# Reading a nanobody loop against a DUF3219 protein

The target is a DUF3219 family protein from Bacillales, a "domain of unknown function". The sequence used here may be one domain of it.

Target sequence: MAKQVILNGNRIDVYNYKEETVAEKGEQAIHLSFDFKVSHQEYHDITTLLYDLYFDVSVPEDALEFRGMIDKYYTSLTNLYEEDAVGEFHLELKETDGEED

The site combines a strand running from M69 to T75, rich in tyrosine, with a helix that presents Y43 and T47. Strand residues Y54, F89 and K94 and loop residues L53, T78 and L80 fill in the surroundings. Much of this surface is aromatic or greasy, with lysines at K72 and K94.

The binder is a nanobody, numbered sequentially along its chain. Most of its contacts come from the third variable loop, CDR3.

Starting design: QVQLAETGGGLVQPGGARTLSCAASESIISTYDIGWYRQAPGKPRELVAEIKSDGSIEYGDSLKGRFTISRDNAANTVNLQMNNLAPEDTALYYCNAHYESDYDAANYWGQGTQVTVSS

Structure prediction before any mutation:
């Protein structure tokens, strides 16, 4: 099933999507895990986006919105120098209360 | 994949000292930029110190020379020596490892270790 995640207004088509709710300190916290493909042309825009500490996260298909932070990301090894090359990112996000004012 | 484990937190009296250690599951301490961040309840996460892969070091503006970051390549750890601790240093301290090249990128956060200063 095609799935989209929106990070700070940037739409990403994802796969291997997993959504968990973890009870922590008497609160529910959302954790997302997913993969997405990145073309050579998109690579630096994506790494720039992922440099932010905080994200407004939306998953429209699930009517899910929350404020999140990156738990981790990493790329799969691929030849991103080639014009038609496609890499893969794995991204894990967690819901956070720590907002910047 | 990299996992980061912070140790060394706990309760400390004002004026005390504490060393935090960040251990990585892989030998990445010399190739990644490794940093310590902290977050007090209801406040944004802020940089405490970062040691870059080239060895250069950056400290957060509010530390006033009280904190020292160092790398131990043999132990595969990055350590944060904190001196003259005050109540305002109470926070959850996180280790971060990040890396970007033209070929690869990665960013990993630890789970955090709590440092509590005072009573």
């Amino acid at each position: 099933m095609a799935k989209q995640v929106i990070l700070n207004g940037n739409r990403i088509d994802v796969y291997n999507y997993k959504e968990e709710t973890v009870a922590e300190k008497g609160e529910q916290a959302i954790h997302l895990s997913f993969d997405f493909k990145v073309s050579h042309q998109e690579y630096h825009d994506i790494t720039t986006l992922l440099y932010d500490l905080y994200f407004d996260v939306s998953v429209p298909e699930d009517a899910l919105e929350f404020r999140g932070m990156i738990d981790k990301y990493y790329t799969s090894l691929t030849n991103l120098y080639e014009e038609d090359a496609v890499g893969e990112f794995h991204l894990e996000l967690k819901e956070t209360d720590g907002e910047e004012d | 994949q990299v996992q980061l484990a912070e140790t060394g937190g706990g309760l400390v009296q004002p004026g005390g000292a504490r060393t935090l250690s960040c251990a990585a599951s892989e030998s990445i301490i010399s190739t990644y930029d490794i940093g310590w961040y902290r977050q007090a309840p209801g406040k944004p996460r802020e940089l405490v110190a970062e040691i870059k892969s080239d060895g250069s070091i950056e400290y957060g503006d509010s530390l006033k020379g009280r904190f020292t970051i160092s790398r131990d390549n043999a132990a595969n750890t990055v350590n944060l020596q904190m001196n003259n601790l005050a109540p305002e240093d109470t926070a959850l301290y996180y280790c971060n490892a990040h890396y970007e090249s033209d070929y690869d990128a990665a960013n990993y956060w630890g789970q955090g270790t709590q440092v509590t200063v005072s009573s």

Both the structures and the outcomes below come from a prediction model, not from measurement, and real binding may differ.

In the starting design, the binder's Q1 and R45 touch Y74 and Y54 from the framework, while CDR3 residues 100 to 108 run along the target's strand and helix. This design is the first incumbent. Each mutant below is built on the incumbent of its moment.

## CDR3 across the target's helix and strand

Problem: Three replacements arrive together in the binder's CDR3: E100T and D104G remove two acids, and N107Y adds an aromatic ring. Does the loop gain or lose?

Solution: The mutant is more likely to bind, by the model, and becomes the incumbent. E100 hydrogen-bonded and packed against the target's T47; T100 keeps only the packing. G104 gives up D104's hydrogen bond to T75 but keeps the backbone bond to Y43. Y107 retains N107's backbone pairing with Y73 and now covers I70 too. A plausible reason is that a large aromatic suits this greasy patch better than a small polar group, though the three changes are not separated.

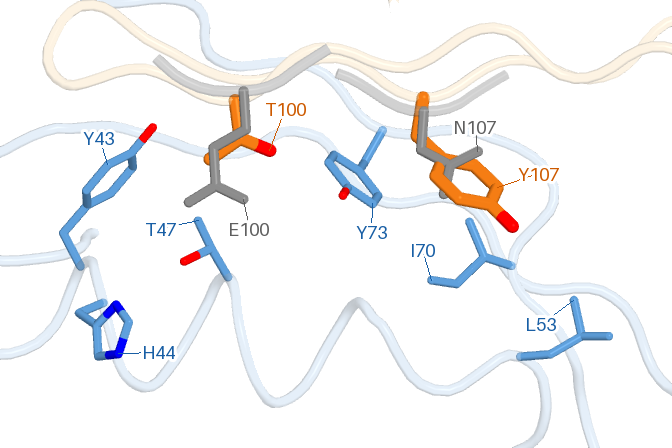
Close-up of E100T and N107Y, with old side chains gray, new ones orange and target residues blue, including T47, I70 and Y73. In every panel, a dashed line is a polar contact in that particular model; the text counts only contacts that most of the models share.

Problem: T100V, Y103H and A105E alter the same loop. Valine drops a hydroxyl, histidine replaces a larger ring, and glutamate puts a charge where there was a methyl group. Can the loop absorb all three?

Solution: This mutant ranks far worse, and the incumbent stays. T100 packed on the target's T47, Y103 lightly touched T75 and L77, and A105 held T75 through backbone hydrogen bonds. With the replacements, the model cannot settle on a binding arrangement, so there are no new contacts to compare. The larger, charged E105 may fit poorly beside T75, but any of the three could contribute.

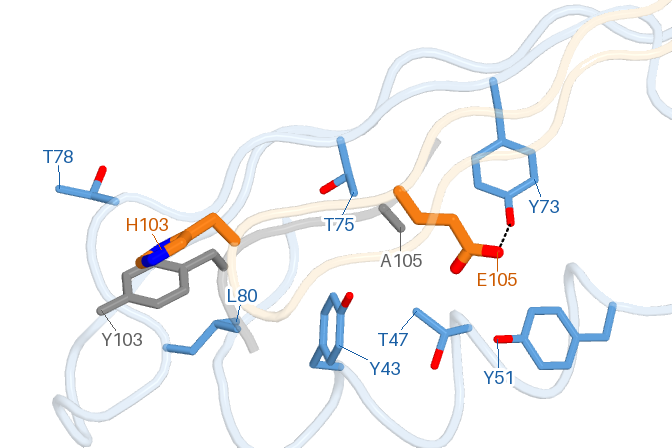
Close-up of Y103H and A105E near target residues T75, T78 and L80.

## The two ends of CDR3

Problem: H98F sits at the start of CDR3 and Y107L near its end. Do a new ring and a lost ring balance out?

Solution: The model expects binding about as strong as before, so the incumbent stays. H98 had no steady contact, whereas F98 rests against the target's Y51. L107 keeps both the packing on I70 and Y73 and the backbone pairing with Y73. T100 loses its packing on T47, while Y108 gains some on Y74. Leucine is probably greasy enough to do much of tyrosine's work here.

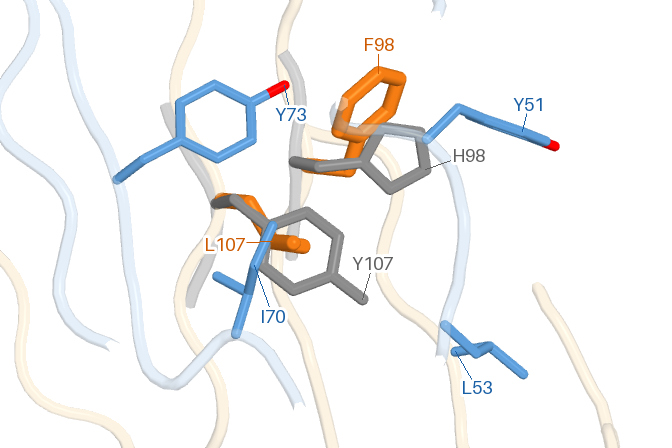
Close-up of H98F and Y107L beside target residues Y51, I70 and Y73.

Problem: A105P and Y107N change two nearby CDR3 positions. One brings in a rigid residue, and the other restores the starting design's asparagine. Will the loop keep its course?

Solution: Predicted binding drops sharply, and the incumbent is kept. A105 paired with the target's T75 through its backbone, and Y107 packed on I70 and Y73; neither contact can be traced now, because the predicted complex is unsettled. Proline has fewer options for backbone hydrogen bonding, which may matter at a position that relies on it. N107 was tolerated in the starting design, so it is not ruinous in every setting.

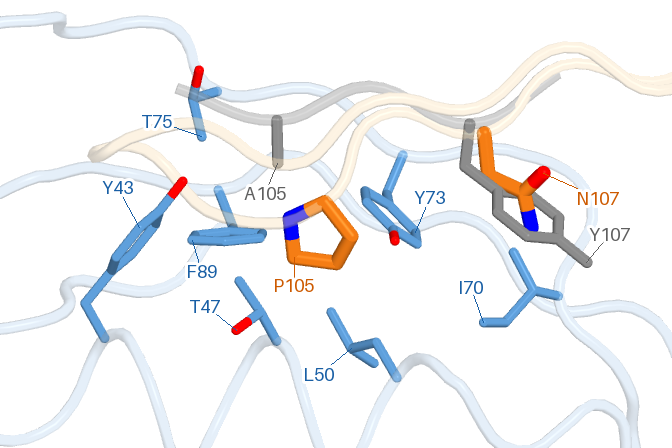
Close-up of A105P and Y107N laid onto the earlier design's pose, with target residues I70, Y73 and T75.

Problem: Y103I, G104S and Y107N replace two aromatics and a glycine in CDR3. How much does the loop depend on that trio?

Solution: The mutant is much less likely to bind, by the model, and the incumbent holds. Y103 only grazed T75 and L77, G104 made a backbone hydrogen bond to the target's Y43, and Y107 covered I70 and Y73. None of these can be followed into a reliable new arrangement. Losing two rings at once may weaken the loop's greasy contact, but the individual shares remain unknown.

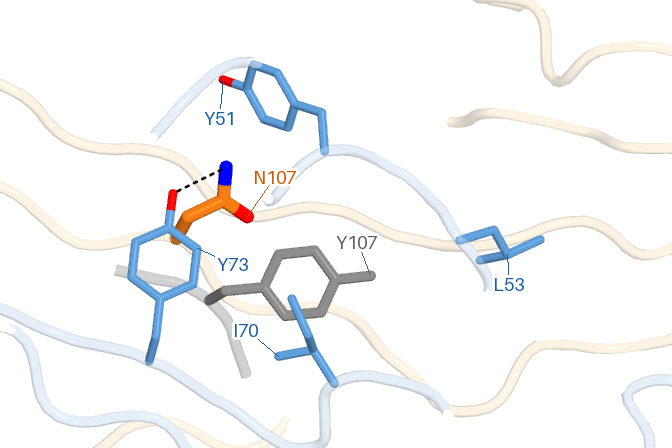
Close-up of Y107N, with target residues Y51, L53, I70 and Y73.

Problem: S101I makes a CDR3 residue greasy, while Y108E trades a ring for a negative charge at the loop's end. Could that charge be useful near a lysine?

Solution: It is expected to be a far weaker binder, and the incumbent remains. Yet the contacts look respectable: I101 keeps the backbone hydrogen bond to the target's Y43, E108 packs on K72 where Y108 only brushed K72, Y73 and Y74, and A105 newly touches Y73. These contacts do not explain the fall. Opposite charges side by side are evidently no guarantee of a better ranking.

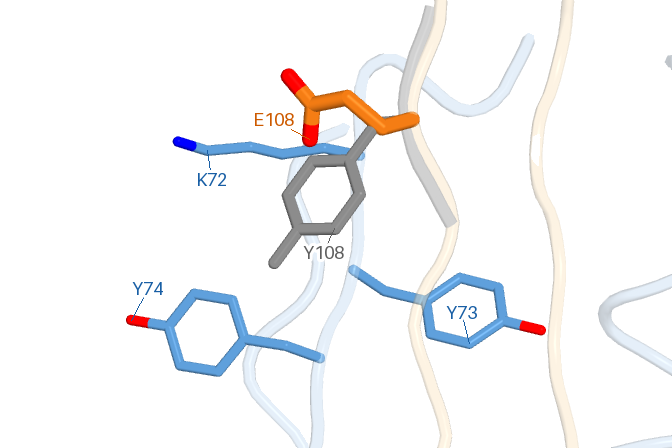
Close-up of Y108E with target residues K72, Y73 and Y74.

## The middle of CDR3 beside Y73 and T75

Problem: A105L enlarges a small CDR3 side chain, while Y107V shrinks a large one. Is greasy character enough, whatever the size?

Solution: Apparently not in this pairing, which ranks far worse and leaves the incumbent in place. A105 had its backbone bonds to the target's T75, and Y107 its packing on I70 and Y73. The model finds no dependable replacement for either. Leucine's extra bulk at 105 is a reasonable suspect, with valine's smaller surface at 107 another.

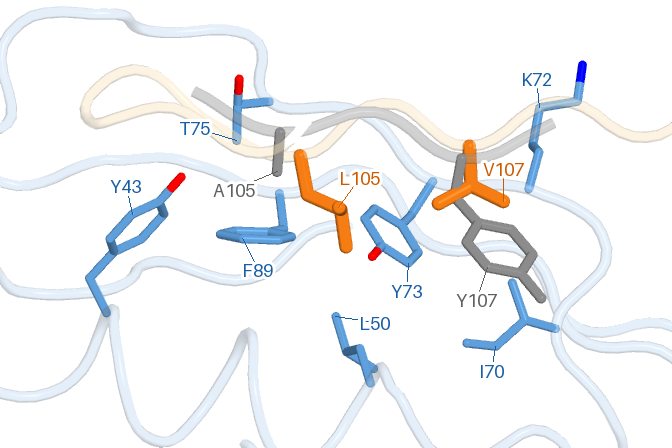
Close-up of A105L and Y107V laid onto the earlier design's pose, near target residues I70, Y73 and T75.

Problem: S101N, Y103F and A106R span CDR3. The first enlarges a polar group, the second removes only a hydroxyl, and the third introduces a long positive chain. What does the combination do?

Solution: It is predicted to diminish binding severely, so the incumbent stays. S101 held the target's Y43 through its backbone, Y103 skimmed T75 and L77, and A106 lay lightly against Y73 and Y74. The mutant's interface is too uncertain to show what became of them. R106 brings the largest change in size and charge, making it a likely but unproven contributor.

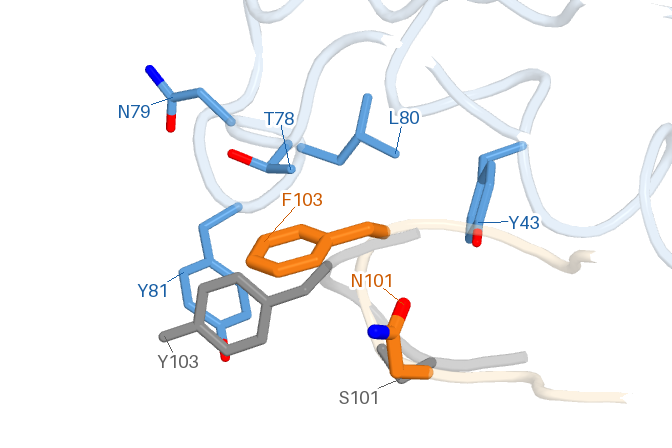
Close-up of S101N and Y103F laid onto the earlier design's pose, with target residues Y43, T78 and L80.

Problem: Y103D and Y107H replace both CDR3 tyrosines with more polar side chains. Can charge and a smaller ring stand in?

Solution: The model ranks this mutant far worse, and the incumbent survives. Y103's faint touch on T75 and L77 and Y107's broader cover of the target's I70 and Y73 both give way to an unresolved interface. More polar groups probably suit this greasy surface less well, although the two replacements cannot be told apart.

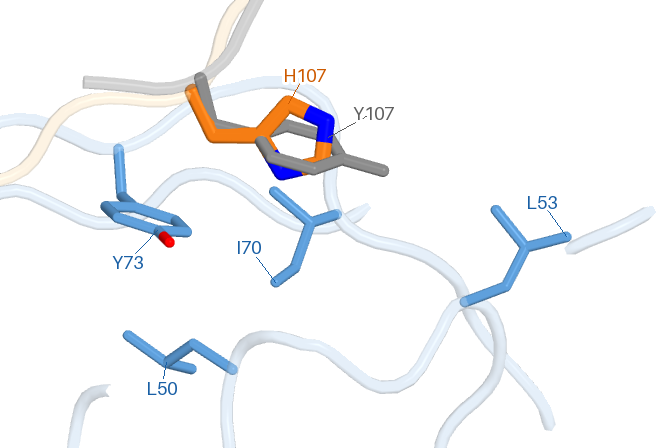
Close-up of Y107H beside target residues L53, I70 and Y73.

Problem: Y107L now stands alone, near the end of CDR3. What does this single exchange of an aromatic for a smaller greasy side chain do?

Solution: Very little: predicted binding is about level, and the incumbent is retained. L107 keeps the backbone pairing with the target's Y73 and packs on it, but no longer on I70. The binder's Q1 gains a hydrogen bond to Y74. Leucine's greasy surface seems an adequate substitute for the ring.

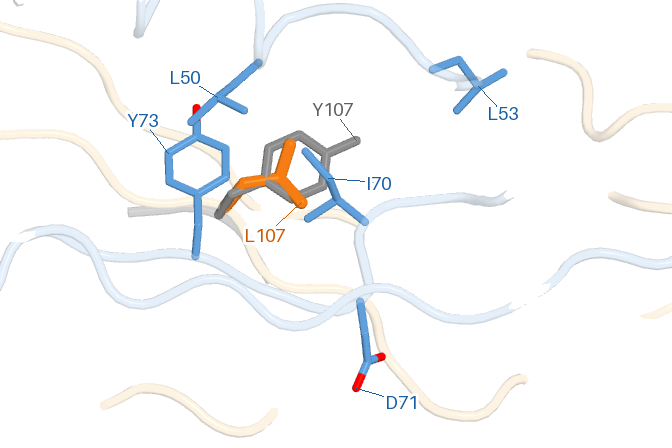
Close-up of Y107L with target residues L53, I70 and Y73.

Problem: Y103L removes a CDR3 ring and A105W installs a bigger one two positions along. Can the aromatic be moved?

Solution: Not with this pair, which is expected to bind far more weakly; the incumbent continues. Y103 made only slight contact with T75 and L77, while A105 was anchored to the target's T75 by its backbone. The new side chains have no trustworthy placement. Tryptophan is far larger than alanine, so crowding at 105 is a fair inference.

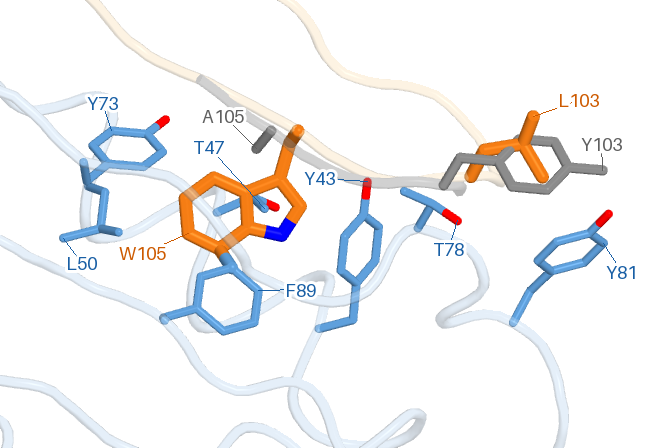
Close-up of Y103L and A105W near target residues Y73, T78 and F89.

## From the start of CDR3 to its centre

Problem: H98F is tried alone at the start of CDR3. Does the added ring matter without a partner?

Solution: The model sees no real difference, and the incumbent stays. H98 had no steady contact, and F98 only grazes the target's Y73. Elsewhere, T100 exchanges its packing on T47 for a hydrogen bond to Y43, D102 pairs with L80 through the backbone, and Y103 reaches N79. These shifts look favorable on paper but do not improve the ranking.

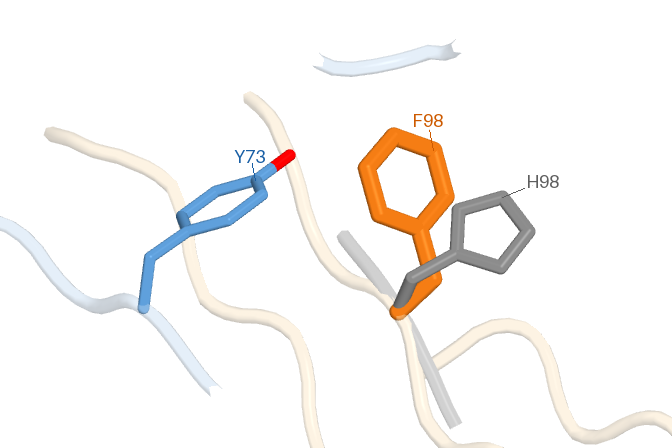
Close-up of H98F with target residue Y73.

Problem: A106Y and Y107S shift bulk by one position in CDR3. Does it matter which neighbor carries the ring?

Solution: It appears to, since this mutant ranks far worse and the incumbent is kept. A106 lightly touched Y73 and Y74, while Y107 covered the target's I70 and Y73. No firm arrangement emerges for the swapped pair. Serine is small and polar, so it probably cannot supply the greasy cover that Y107 gave.

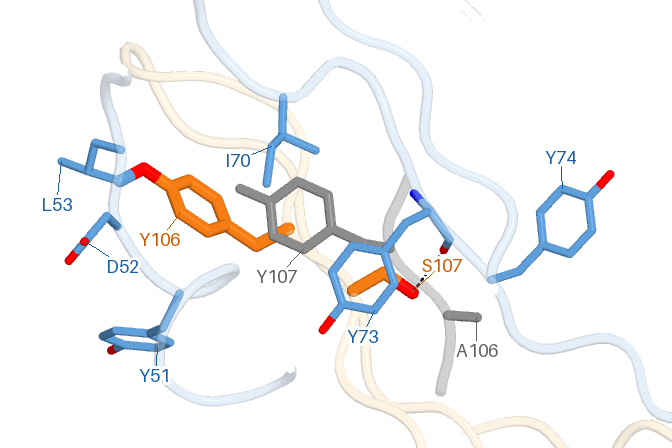
Close-up of A106Y and Y107S beside target residues I70, Y73 and Y74.

Problem: S101N and Y107L combine a larger polar group with leucine in CDR3. Do they work together?

Solution: Yes, by the model: the pair is predicted to boost binding and becomes the incumbent. N101 keeps S101's backbone bond to the target's Y43. L107 still pairs with and packs on Y73, though not I70, and Q1 gains a hydrogen bond to Y74. Because Y107L alone changed little, N101 probably helps in this setting, but its listed contact is unchanged and does not show how.

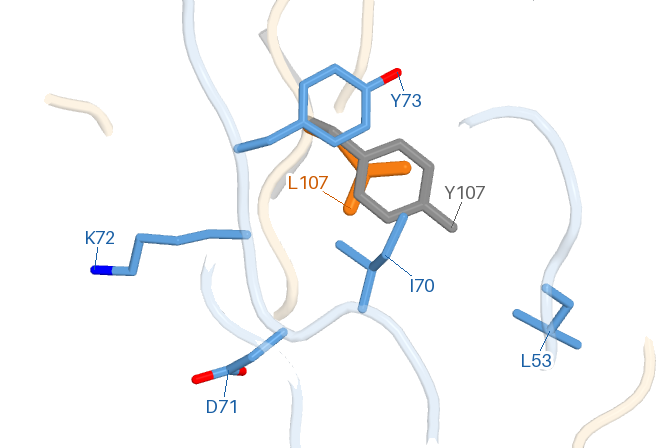
Close-up of Y107L with target residues I70, K72 and Y73.

Problem: T100S, D102N and A106P make three modest-looking changes in CDR3: a lost methyl group, a lost charge and a proline. Are they modest in effect?

Solution: No, the mutant is much less likely to bind, by the model, and the incumbent remains. T100 packed on the target's T47, D102 brushed L80 and Y81, and A106 packed on Y74. All three contacts dissolve into an uncertain prediction. Proline's rigidity may disturb the loop, but the other two changes are not cleared.

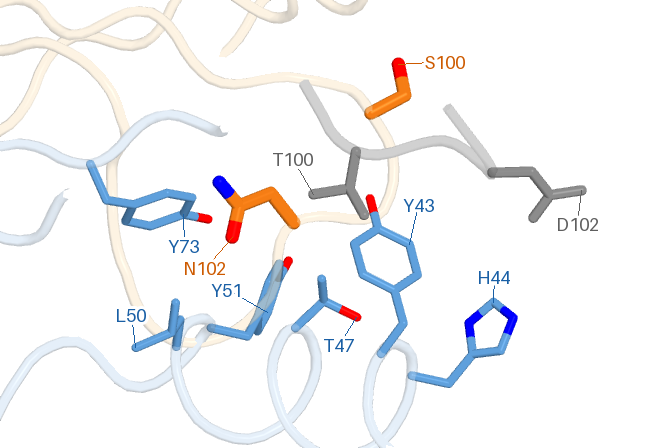
Close-up of T100S and D102N laid onto the earlier design's pose, near target residues Y43, T47 and Y73.

## CDR1, then back to CDR3

Problem: Y32W exchanges one aromatic for a larger one in CDR1, away from the loop changed so far. Can it influence the interface?

Solution: It ranks better and becomes the incumbent. Neither Y32 nor W32 makes a steady contact with the target, so the contacts offer no explanation. An indirect effect within the nanobody is possible, but nothing here demonstrates one.

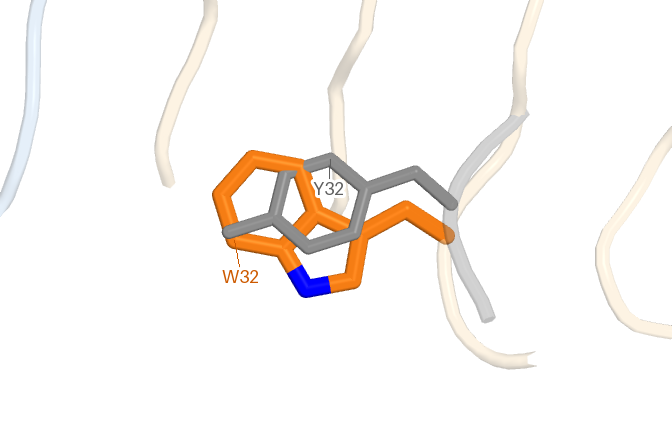
Close-up of Y32W in the binder, with no target residue close enough to be drawn.

Problem: N101W and A105S put a large ring and a small hydroxyl into CDR3. Will the loop keep its grip?

Solution: Predicted binding falls a long way, and the incumbent stands. N101's backbone bond to the target's Y43 disappears, leaving W101 with a faint touch on T75. S105 keeps the backbone bonds to T75 but loses A105's packing on F89, and T100 comes away from T47. Tryptophan's bulk may push the loop off the helix, though A105S could share the blame.

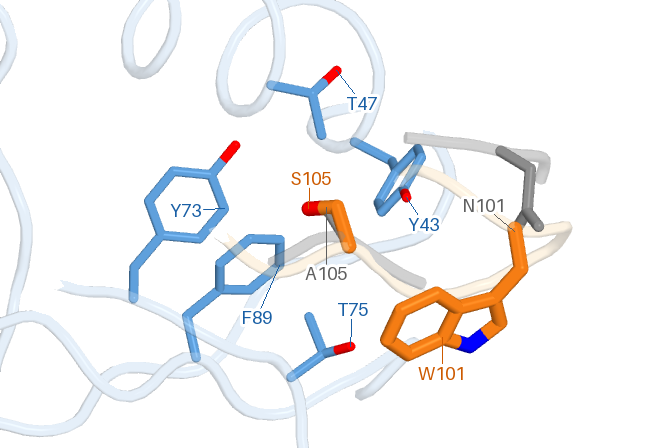
Close-up of N101W and A105S with target residues Y43, T47, T75 and F89.

Problem: L107I is a lone replacement near the end of CDR3, between two greasy side chains of equal size. Does the shape matter?

Solution: It seems to matter a great deal: the mutant ranks far worse, and the incumbent stays. I107 keeps both the backbone pairing and the packing on the target's Y73. What goes is W109's hydrogen bond to the backbone of I70, while A105 picks up contact with Y73. Isoleucine's different branching may disturb its neighbor, but the contacts only partly explain so large a drop.

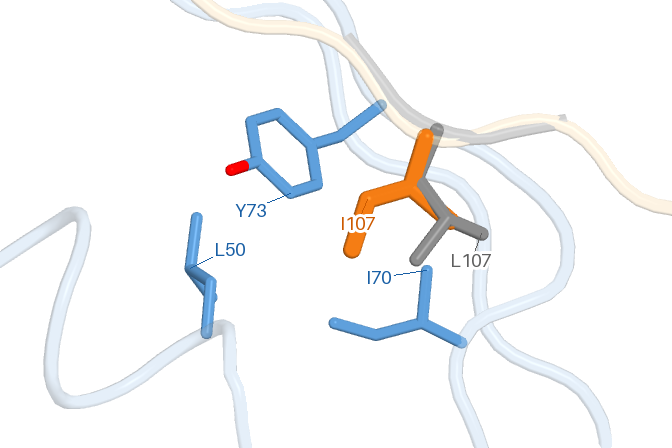
Close-up of L107I beside target residues L50, I70 and Y73.

The overall best is therefore the Y32W mutant, which also carries T100, N101, G104 and L107. It ranks far better than the starting design, by the model.

Final design: QVQLAETGGGLVQPGGARTLSCAASESIISTWDIGWYRQAPGKPRELVAEIKSDGSIEYGDSLKGRFTISRDNAANTVNLQMNNLAPEDTALYYCNAHYTNDYGAALYWGQGTQVTVSS

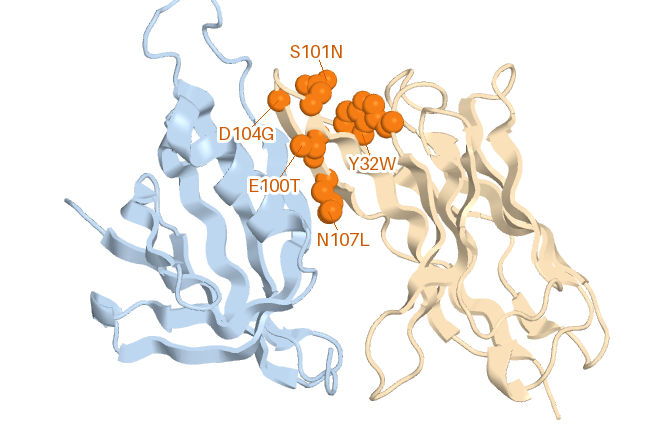
The whole final complex, with the target pale blue, the binder pale orange and the side chains that differ from the start shown as orange spheres.

## What this target wants from a binder

The predictions favor a CDR3 that lies along the Y73 to T75 strand and reaches the helix at Y43 and T47. At position 107, they favor a sizeable greasy side chain: tyrosine and leucine rank alike, while isoleucine alone costs a great deal. Valine, histidine and serine also fared badly there, but always with other changes.

Position 105 is best left as alanine, small enough to sit by F89 while its backbone holds T75. Glutamate, proline, leucine, tryptophan and serine all accompanied large predicted losses, though never alone. The same caution protects A106, where arginine, tyrosine and proline failed in combinations, and Y103, whose contacts are slight but whose every replacement came with a steep drop.

Position 101 needs its backbone bond to Y43. Asparagine looks favorable beside L107, whereas bulky isoleucine and tryptophan came with losses. T100 and G104 belong to a successful trio, so their separate value is unknown. Y108 is the safer choice over glutamate, despite K72 nearby. From the framework, Q1, R45 and W109 add contacts with Y74, Y54 and the M69 to D71 stretch, and deserve to be kept.

Finally, W32 improves the ranking without touching the target, a reminder that contacts alone do not account for everything the model predicts.